The starting design is a nanobody (VHH) directed at a glycoside hydrolase family 88 protein from Micromonospora chalcea, and the target sequence may cover only one domain of that protein. All structures and effects on binding described here are computed, not measured.

Target: MYAARWDEDRGELDRPGPWGTGNGWVVAGIARALRLAPEWPGPLRAELAGHAEEVLTACLAYRGADGLFPDVLDDPAAFREANTAQLLGYAALTGVADGWLPRSWYDVGADLLAAAGRRVDGYGRVTGVSGAPDFAAPGISPEAQACHLLGHAALRSAQDSLSPG

Starting design: QVQLQESGGGLVQPGGSLRLSCAASGDTSNVILLGWYRQAPGHQRELVAVKILFFKSLYTESVKGRFTISRDNARKMVYLQMNSLKPEDTAVYYCNAMALEVEGGRLDLPQYWGQGTQVTVSS

Co-folded model of the target and the binder:
């Protein structure tokens, strides 16, 4: 479970890294931290929001025609992994709902969730994610299932934030 | 599931230095944010520094350039190097971890706290 390396010497993301789900966890974690820690100083919160948008934008460059991402972002032969789309969608929609991302991210986030939603099986489980036991092949994971539920909660919050009332 | 224990606090003169340590134990596999907070008597607890998994370290403005957060993943340690200490840095310092956890189909961000270590900057 790994993401792109942060380059402390340059103060920027070096590149999205090879692992889509890892980048997803980082931006989803930022989105949740911003929501759960409103007392953090405004300049620090703005810096985190900016970094989340940078990672979101960088990851979108690897989005395929199916609306999903390879498990290894810069390897188009890697299997099509659904949890990255759910995590990025969650972060985008939460950012819109909470006002730290531009409204243009709403359609992006909704489309990412819709793409991942095409991988829900007849039991309501998200498939095509890195799963137990080896995490080397498509499967099912509790993390992906939780992200599916949170993504759709974030969609509702973003819809509410854009509506009058 | 995560236990945190601070050490390294003490009494120091203005301009001095201290290095706080935080030992983490338990299941740390899903920790994505590590931080230091402080609380002075009569004040609310405030963020001092945070290290985000694979992101740069961030600092509140009053400590920028004087404090450095770092970690040693092999030893499960987090540090706060505190230089050029001032009387207004006097506080109890707390180590904090935020983890992403799945519980009953929910994704949560629980926080874990140490018990604190006192830093006193006085002549």
């Amino acid at each position: 479970m790994y993401a792109a390396r942060w380059d402390e010497d340059r103060g920027e993301l070096d590149r999205p890294g090879p692992w889509g789900t890892g980048n997803g966890w980082v931006v989803a974690g930022i989105a949740r931290a911003l929501r759960l820690a409103p007392e953090w100083p405004g300049p620090l919160r703005a810096e985190l929001a900016g970094h989340a948008e940078e990672v979101l934008t960088a990851c979108l460059a690897y989005r395929g025609a199916d609306g999903l991402f390879p498990d290894v972002l810069d390897d188009p032969a890697a299997f099509r992994e659904a949890n990255t789309a759910q995590l990025l969608g969650y972060a985008a929609l939460t950012g819109v709902a909470d006002g730290w991302l531009p409204r243009s991210w709403y359609d992006v986030g909704a489309d990412l969730l819709a793409a991942a939603g095409r991988r829900v099986d007849g039991y309501g489980r998200v498939t095509g994610v890195s799963g137990a036991p080896d995490f080397a092949a498509p499967g099912i994971s509790p993390e992906a299932q939780a992200c599916h539920l949170l993504g759709h909660a974030a969609l509702r919050s973003a819809q509410d934030s854009l509506s009058p009332g | 599931q995560v236990q945190l224990q601070e050490s390294g606090g003490g009494l120091v003169q203005p301009g001095g230095s201290l290095r706080l340590s935080c030992a983490a134990s338990g299941d740390t596999s899903n920790v994505i944010l590590l931080g230091w907070y402080r609380q002075a008597p009569g004040h609310q607890r405030e963020l001092v520094a945070v290290k985000i998994l694979f992101f740069k370290s961030l600092y509140t403005e009053s400590v920028k350039g004087r404090f450095t957060i770092s970690r040693d993943n092999a030893r499960k340690m987090v540090y706060l190097q505190m230089n050029s200490l001032k009387p207004e840095d006097t506080a109890v310092y707390y180590c904090n971890a935020m983890a992403l956890e799945v519980e009953g189909g929910r994704l949560d961000l629980p926080q874990y706290w140490g018990q604190g270590t006192q830093v006193t900057v006085s002549s």

Residues are numbered sequentially along each chain, not by an antibody scheme. The nanobody lies across a largely helical surface. In CDR3, Leu100, Val102, Leu107 and Leu109 cover a region that includes target Trp25, Arg32, Ala146 and Leu150, while Asp108 forms a salt bridge with that arginine. CDR2 meets target Leu44, Glu47, Leu48, His51 and the N-terminal segment, and CDR1 rests on target Gly29, Ala33 and Trp40. Framework residues Tyr37 and Leu47 also engage this tryptophan.

## Mutant 1: F55S

The CDR2 mutation F55S ranks better than the starting design. Phe55 lies against target Leu13 and His51, whereas Ser55 makes a hydrogen bond to the histidine. Binder Leu33 also loses its packing against target Trp40. A small polar side chain may suit the histidine's surroundings better than a bulky ring. This mutant becomes the reference, the best design so far, on which subsequent mutants are built and against which they are judged.

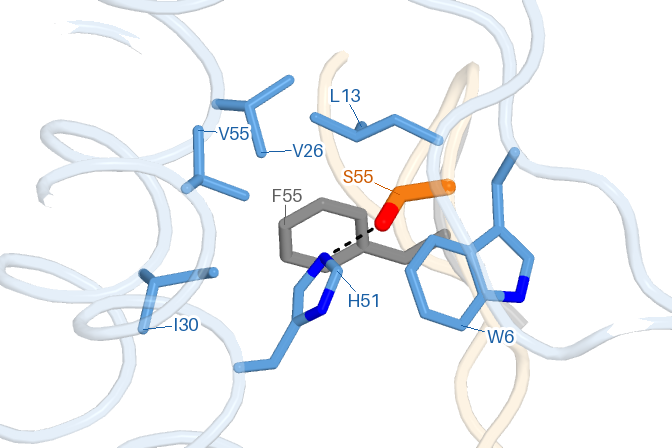
F55S is shown with the old side chain in gray, the new one in orange and target residues, including Leu13 and His51, in blue. Throughout, dashed lines are the polar contacts of just the one model drawn; the text counts only contacts that most of the models share.

## Mutant 2: L107T

L107T, in CDR3, is expected to reduce affinity greatly. Leu107 spans target Trp25 and Leu150, but Thr107 reaches only the latter. The pose shifts, bringing new CDR1 contacts while separating binder Ile52 from target Leu48 and binder Val102 from target Glu143. Threonine is probably too short and polar to bridge these two hydrophobic helical residues, and the mutation is discarded.

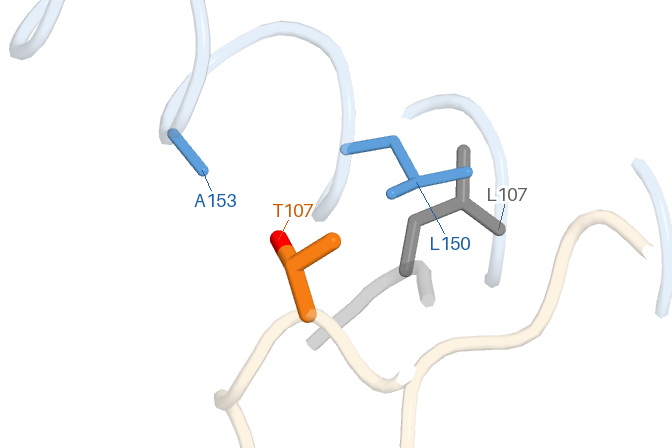
L107T appears beside target Leu150 and Ala153, with the old binder superimposed on the new pose.

## Mutant 3: V102I

With V102I in CDR3, the design ranks about the same as the reference. Ile102 keeps valine's contact with target Glu143 and extends to Ala146 in the same helix. The extra carbon finds some surface to cover but brings no evident benefit, so the reference is unchanged.

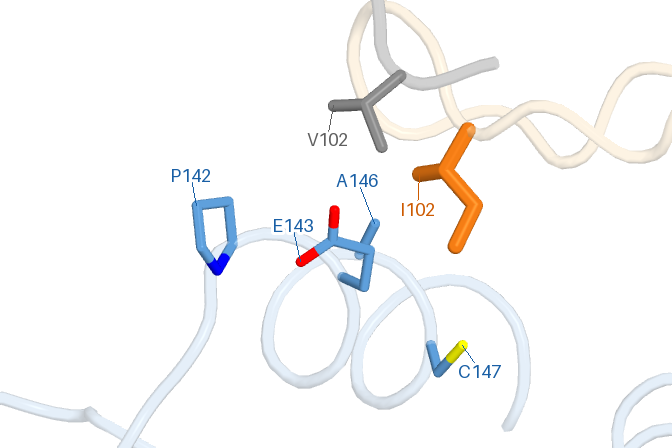
V102I is shown with target Pro142, Glu143, Ala146 and Cys147.

## Mutant 4: F54P

F54P, in CDR2, is expected to enhance affinity. Phe54 rests against target Tyr2, while Pro54 has no persistent partner. The pose moves, and the hydrogen bond from binder Ser55 to target His51 disappears. These losses do not explain the gain, although proline restricts the backbone and might favor a useful loop shape. The reference now carries F54P/F55S.

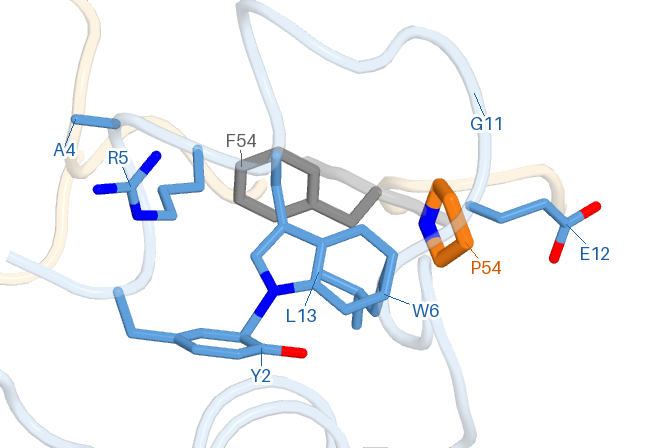
F54P is drawn near the target's N-terminal residues, including Tyr2, Trp6 and Leu13.

## Mutant 5: T28I/L33I/L58P/L107T

The combination T28I/L33I/L58P/L107T, spread over all three CDRs, ranks far worse and is dropped. The mutant cannot be placed reliably on the target, so its contacts are unknown. In the reference, binder Thr28 and Leu33 make little or no contact, Leu58 sits on target Leu44, Glu47 and Leu48, and Leu107 meets target Leu150. L107T is already unfavorable alone, and proline at 58 could remove packing and distort the backbone, but the loss cannot be apportioned.

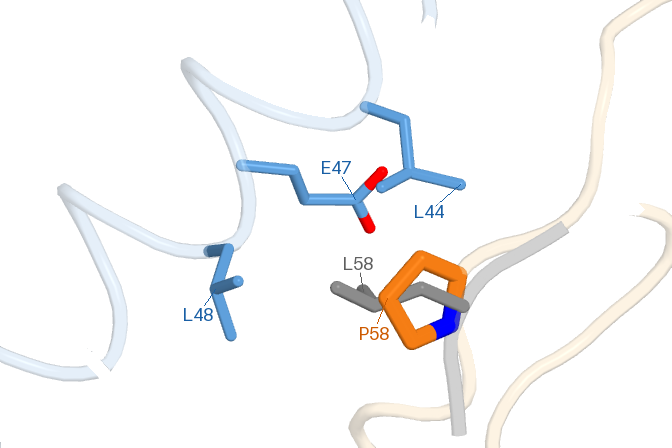
L58P is shown beside target Leu44, Glu47 and Leu48, with the mutant superimposed on the earlier design's pose.

## Mutant 6: N30S/V102I/R106E/L107F

N30S/V102I/R106E/L107F joins one CDR1 mutation to three in CDR3 and ranks better. Where the reference's Leu107 contacts only target Leu150, Phe107 also reaches Trp25, Ala28, Arg32 and Tyr90, with a backbone hydrogen bond to the arginine. Position 102 trades target Glu143 for Trp25 and Ala146, and binder Leu100 gains contact with target Ala28 and Arg32.

The other two sites are peripheral. Ser30 grazes target Tyr2 where Asn30 has no stable contact, and Glu106 brushes target Leu150 where Arg106 brushes Ala146. An aromatic ring filling the space between target helices is a plausible source of the gain, though L107F is not tested alone. All four mutations enter the reference.

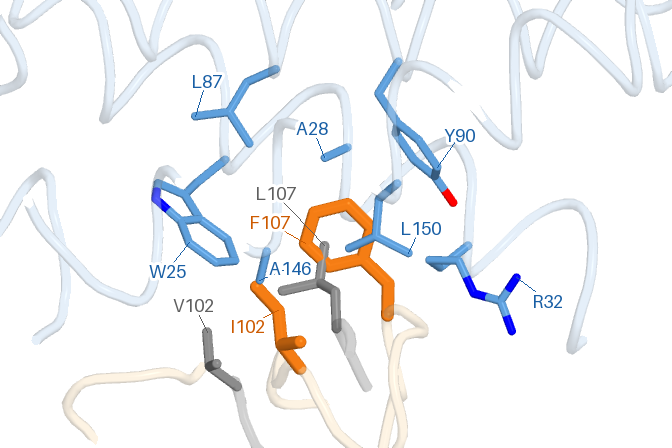
L107F and V102I are shown among target residues including Trp25, Arg32, Tyr90, Ala146 and Leu150.

## Mutant 7: I32S

Predicted affinity is essentially unchanged by I32S in CDR1. Ile32 covers target Gly29, whereas Ser32 makes no lasting contact. The pose shifts, and binder Val50 comes against target Trp40. Either the glycine contact matters little or the rearrangement compensates for it. The reference keeps Ile32.

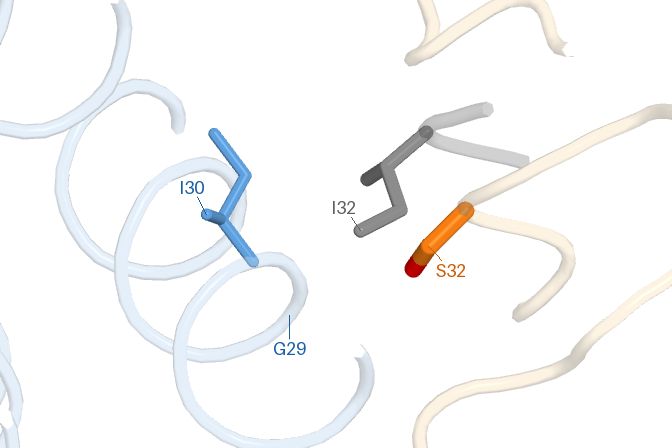
I32S is drawn next to target Gly29 and Ile30.

## Mutant 8: I32V

I32V ranks level with the reference and is not adopted. The shorter valine only skims target Trp25 and Gly29, loosening isoleucine's contact with the glycine, while binder Pro54 gains contact with target Trp6. This suggests that close packing at position 32 is dispensable.

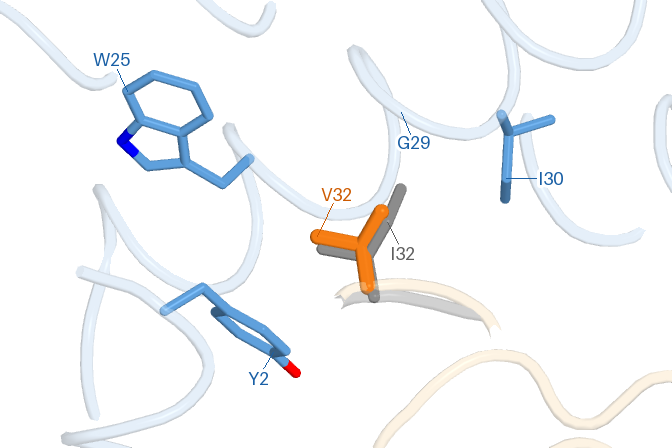
I32V appears with target Tyr2, Trp25, Gly29 and Ile30.

## Mutant 9: L33M/L53I/E101V/Q111F

L33M/L53I/E101V/Q111F leaves the ranking about the same. In CDR1, Met33 settles against target Ile30 and Ala33, replacing leucine's faint contacts. In CDR2, Ile53 meets target Trp6, where Leu53 only grazes Tyr2 and Val26. CDR3 positions 101 and 111 have no steady partner before or after. Binder Ile52 loses contact with target Ile30, so packing may be redistributed more than increased. None of the four is kept.

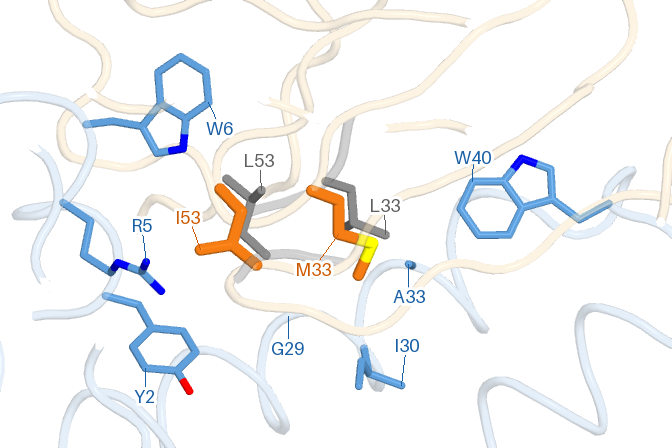
L53I and L33M are shown with target residues including Tyr2, Trp6, Ile30 and Ala33.

## Mutant 10: L53I

On its own, L53I is expected to have little effect on affinity. Both isomers lightly touch target Tyr2 and Val26, and the Trp6 contact of mutant 9 does not recur. Moving the branch point of such a loosely engaged side chain appears unimportant, and Leu53 stays.

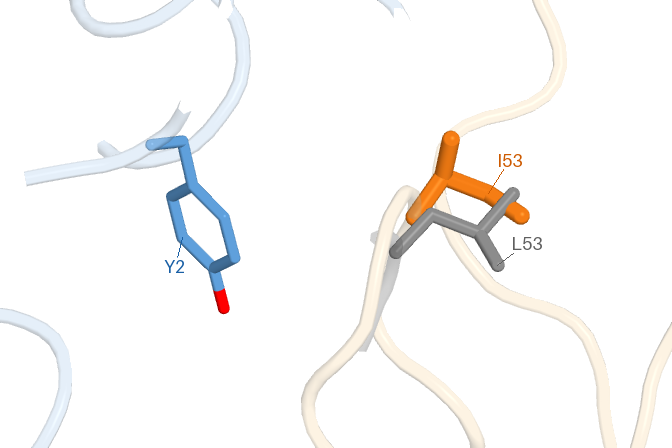
L53I is drawn beside target Tyr2.

## Mutant 11: L33M

L33M alone ranks on a par with the reference. Leu33 lies at the edge of contact with target Gly29, Ala33 and Trp40, while the longer, flexible methionine again fits against Ile30 and Ala33. Binder Thr60 loses its contact with target Pro41. The closer local fit yields no net advantage and is not carried forward.

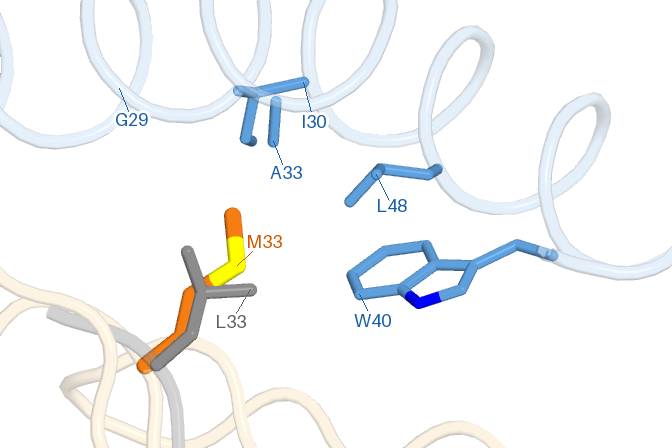
L33M appears among target Gly29, Ile30, Ala33, Trp40 and Leu48.

## Mutant 12: I32L

No appreciable change in rank follows from I32L, so the reference stands. Leu32 preserves the contact with target Gly29 and adds Val26, one helical turn away. Serine, valine and leucine all perform like isoleucine, which points to a permissive CDR1 position.

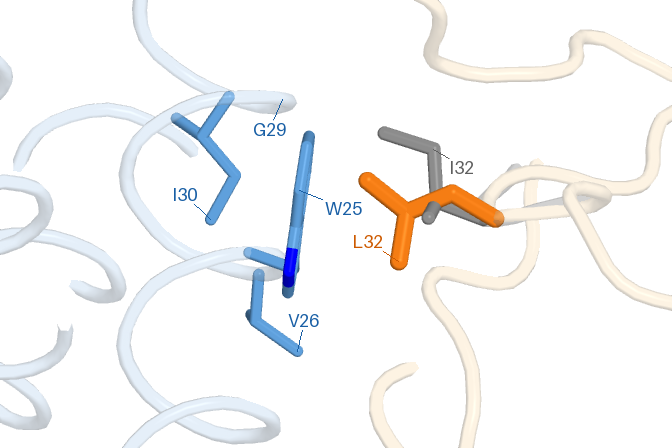
I32L is shown with target Trp25, Val26, Gly29 and Ile30.

## Mutant 13: S29A

The CDR1 mutation S29A is predicted to be neutral for affinity. Ser29 lies against target Met1, whereas Ala29 makes only a glancing contact with target Ala3. Neither the hydroxyl nor the contact with the chain terminus seems to contribute much. Ser29 is retained.

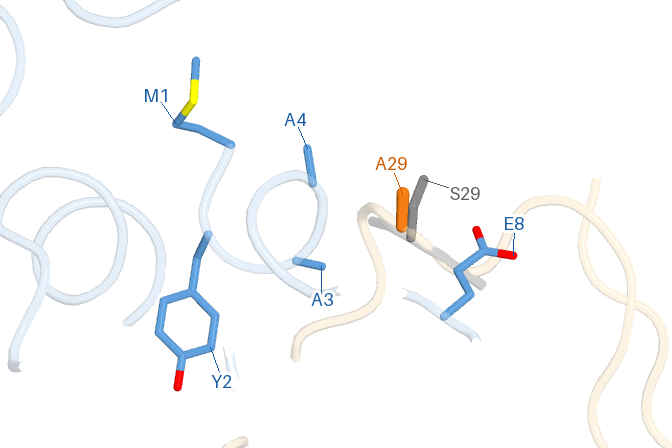
S29A is drawn near target residues including Met1, Tyr2 and Ala3.

## Mutant 14: S29A/S30T/P54R/L58G

S29A/S30T/P54R/L58G, in CDR1 and CDR2, is expected to reduce affinity and is set aside. Gly58 keeps only traces of leucine's contacts with target Leu44 and Glu47 and none with Leu48, and binder Thr60 parts from target Pro41. Arg54, replacing an unengaged proline, brushes target Tyr2, Glu8 and Glu12 without forming a salt bridge. Ala29 exchanges target Met1 for a light touch on Tyr2, which position 30 no longer reaches.

Removing the leucine from a hydrophobic helix face is a likely cost, as is losing the proline introduced in mutant 4. S29A is neutral alone, but the other effects cannot be separated.

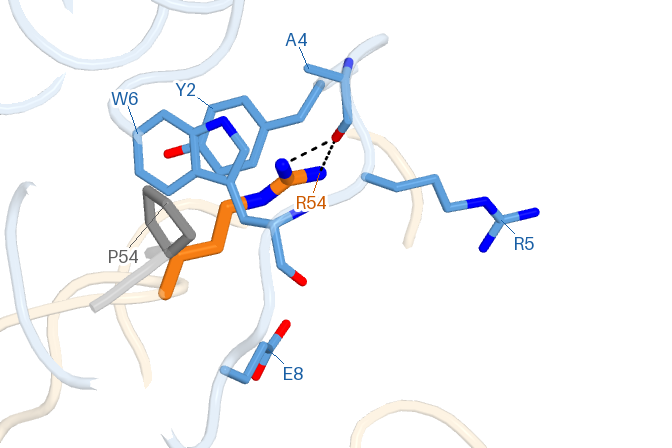
P54R is shown with target Tyr2, Ala4, Arg5, Trp6 and Glu8.

## Mutant 15: V31Y/I32L/K56Q/E106W

V31Y/I32L/K56Q/E106W alters all three CDRs and ranks far worse. Locally, contacts increase. Gln56 keeps lysine's packing against target His51 and adds hydrogen bonds to it and to Glu47. Leu32 reaches target Ile30 as well as Gly29, Trp106 sits more firmly on target Leu150 than glutamate does, and Tyr31 grazes target Glu8 where valine has no partner.

The pose shifts, however. Framework Tyr37 and Leu47 both lose target Trp40, although binder Leu33 gains it, and binder Ile52 loses target Ile30. These losses may outweigh the new interactions, but no single mutation can be blamed. The mutant is rejected.

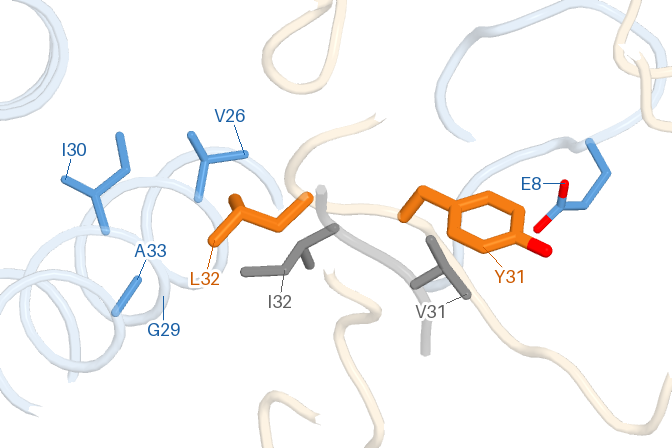
I32L and V31Y appear with target Glu8, Val26, Gly29, Ile30 and Ala33.

## Final design

The best design overall is mutant 6, which carries N30S/F54P/F55S/V102I/R106E/L107F relative to the start. It ranks far better than the starting design, and its interface is predicted with confidence.

Final sequence: QVQLQESGGGLVQPGGSLRLSCAASGDTSSVILLGWYRQAPGHQRELVAVKILPSKSLYTESVKGRFTISRDNARKMVYLQMNSLKPEDTAVYYCNAMALEIEGGEFDLPQYWGQGTQVTVSS

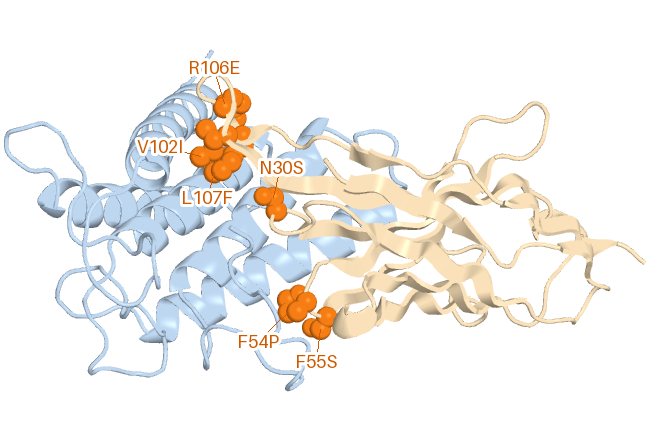
The final complex is shown with the target in pale blue, the binder in pale orange and the side chains that differ from the start as orange spheres.

## What the target wants from a binder

The predictions favor a hydrophobic CDR3 over target Trp25, Ala28, Arg32, Tyr90, Ala146 and Leu150. Binder position 107 calls for a large nonpolar side chain, phenylalanine in the best design, supported by the aliphatic Leu100, Ile102 and Leu109.

A second patch centers on target Trp40, Leu44 and Leu48. Here the binder supplies a hydrogen bond from Tyr37 and nonpolar packing from Leu47, Val50, Ile52, Leu58 and Met98, with a salt bridge from Lys64 to target Glu47 alongside. Its importance is inferred from contacts and combined mutants only. In CDR2, proline at 54 and serine at 55 are preferred to phenylalanine, though neither holds a steady contact in the final model.

The rankings argue against threonine at 107 and, less directly, against glycine or proline at 58 and changes that draw the framework off target Trp40. Binder positions 29, 32, 33 and 53 tolerate the single substitutions tried, and added packing at these sites does not by itself improve predicted affinity.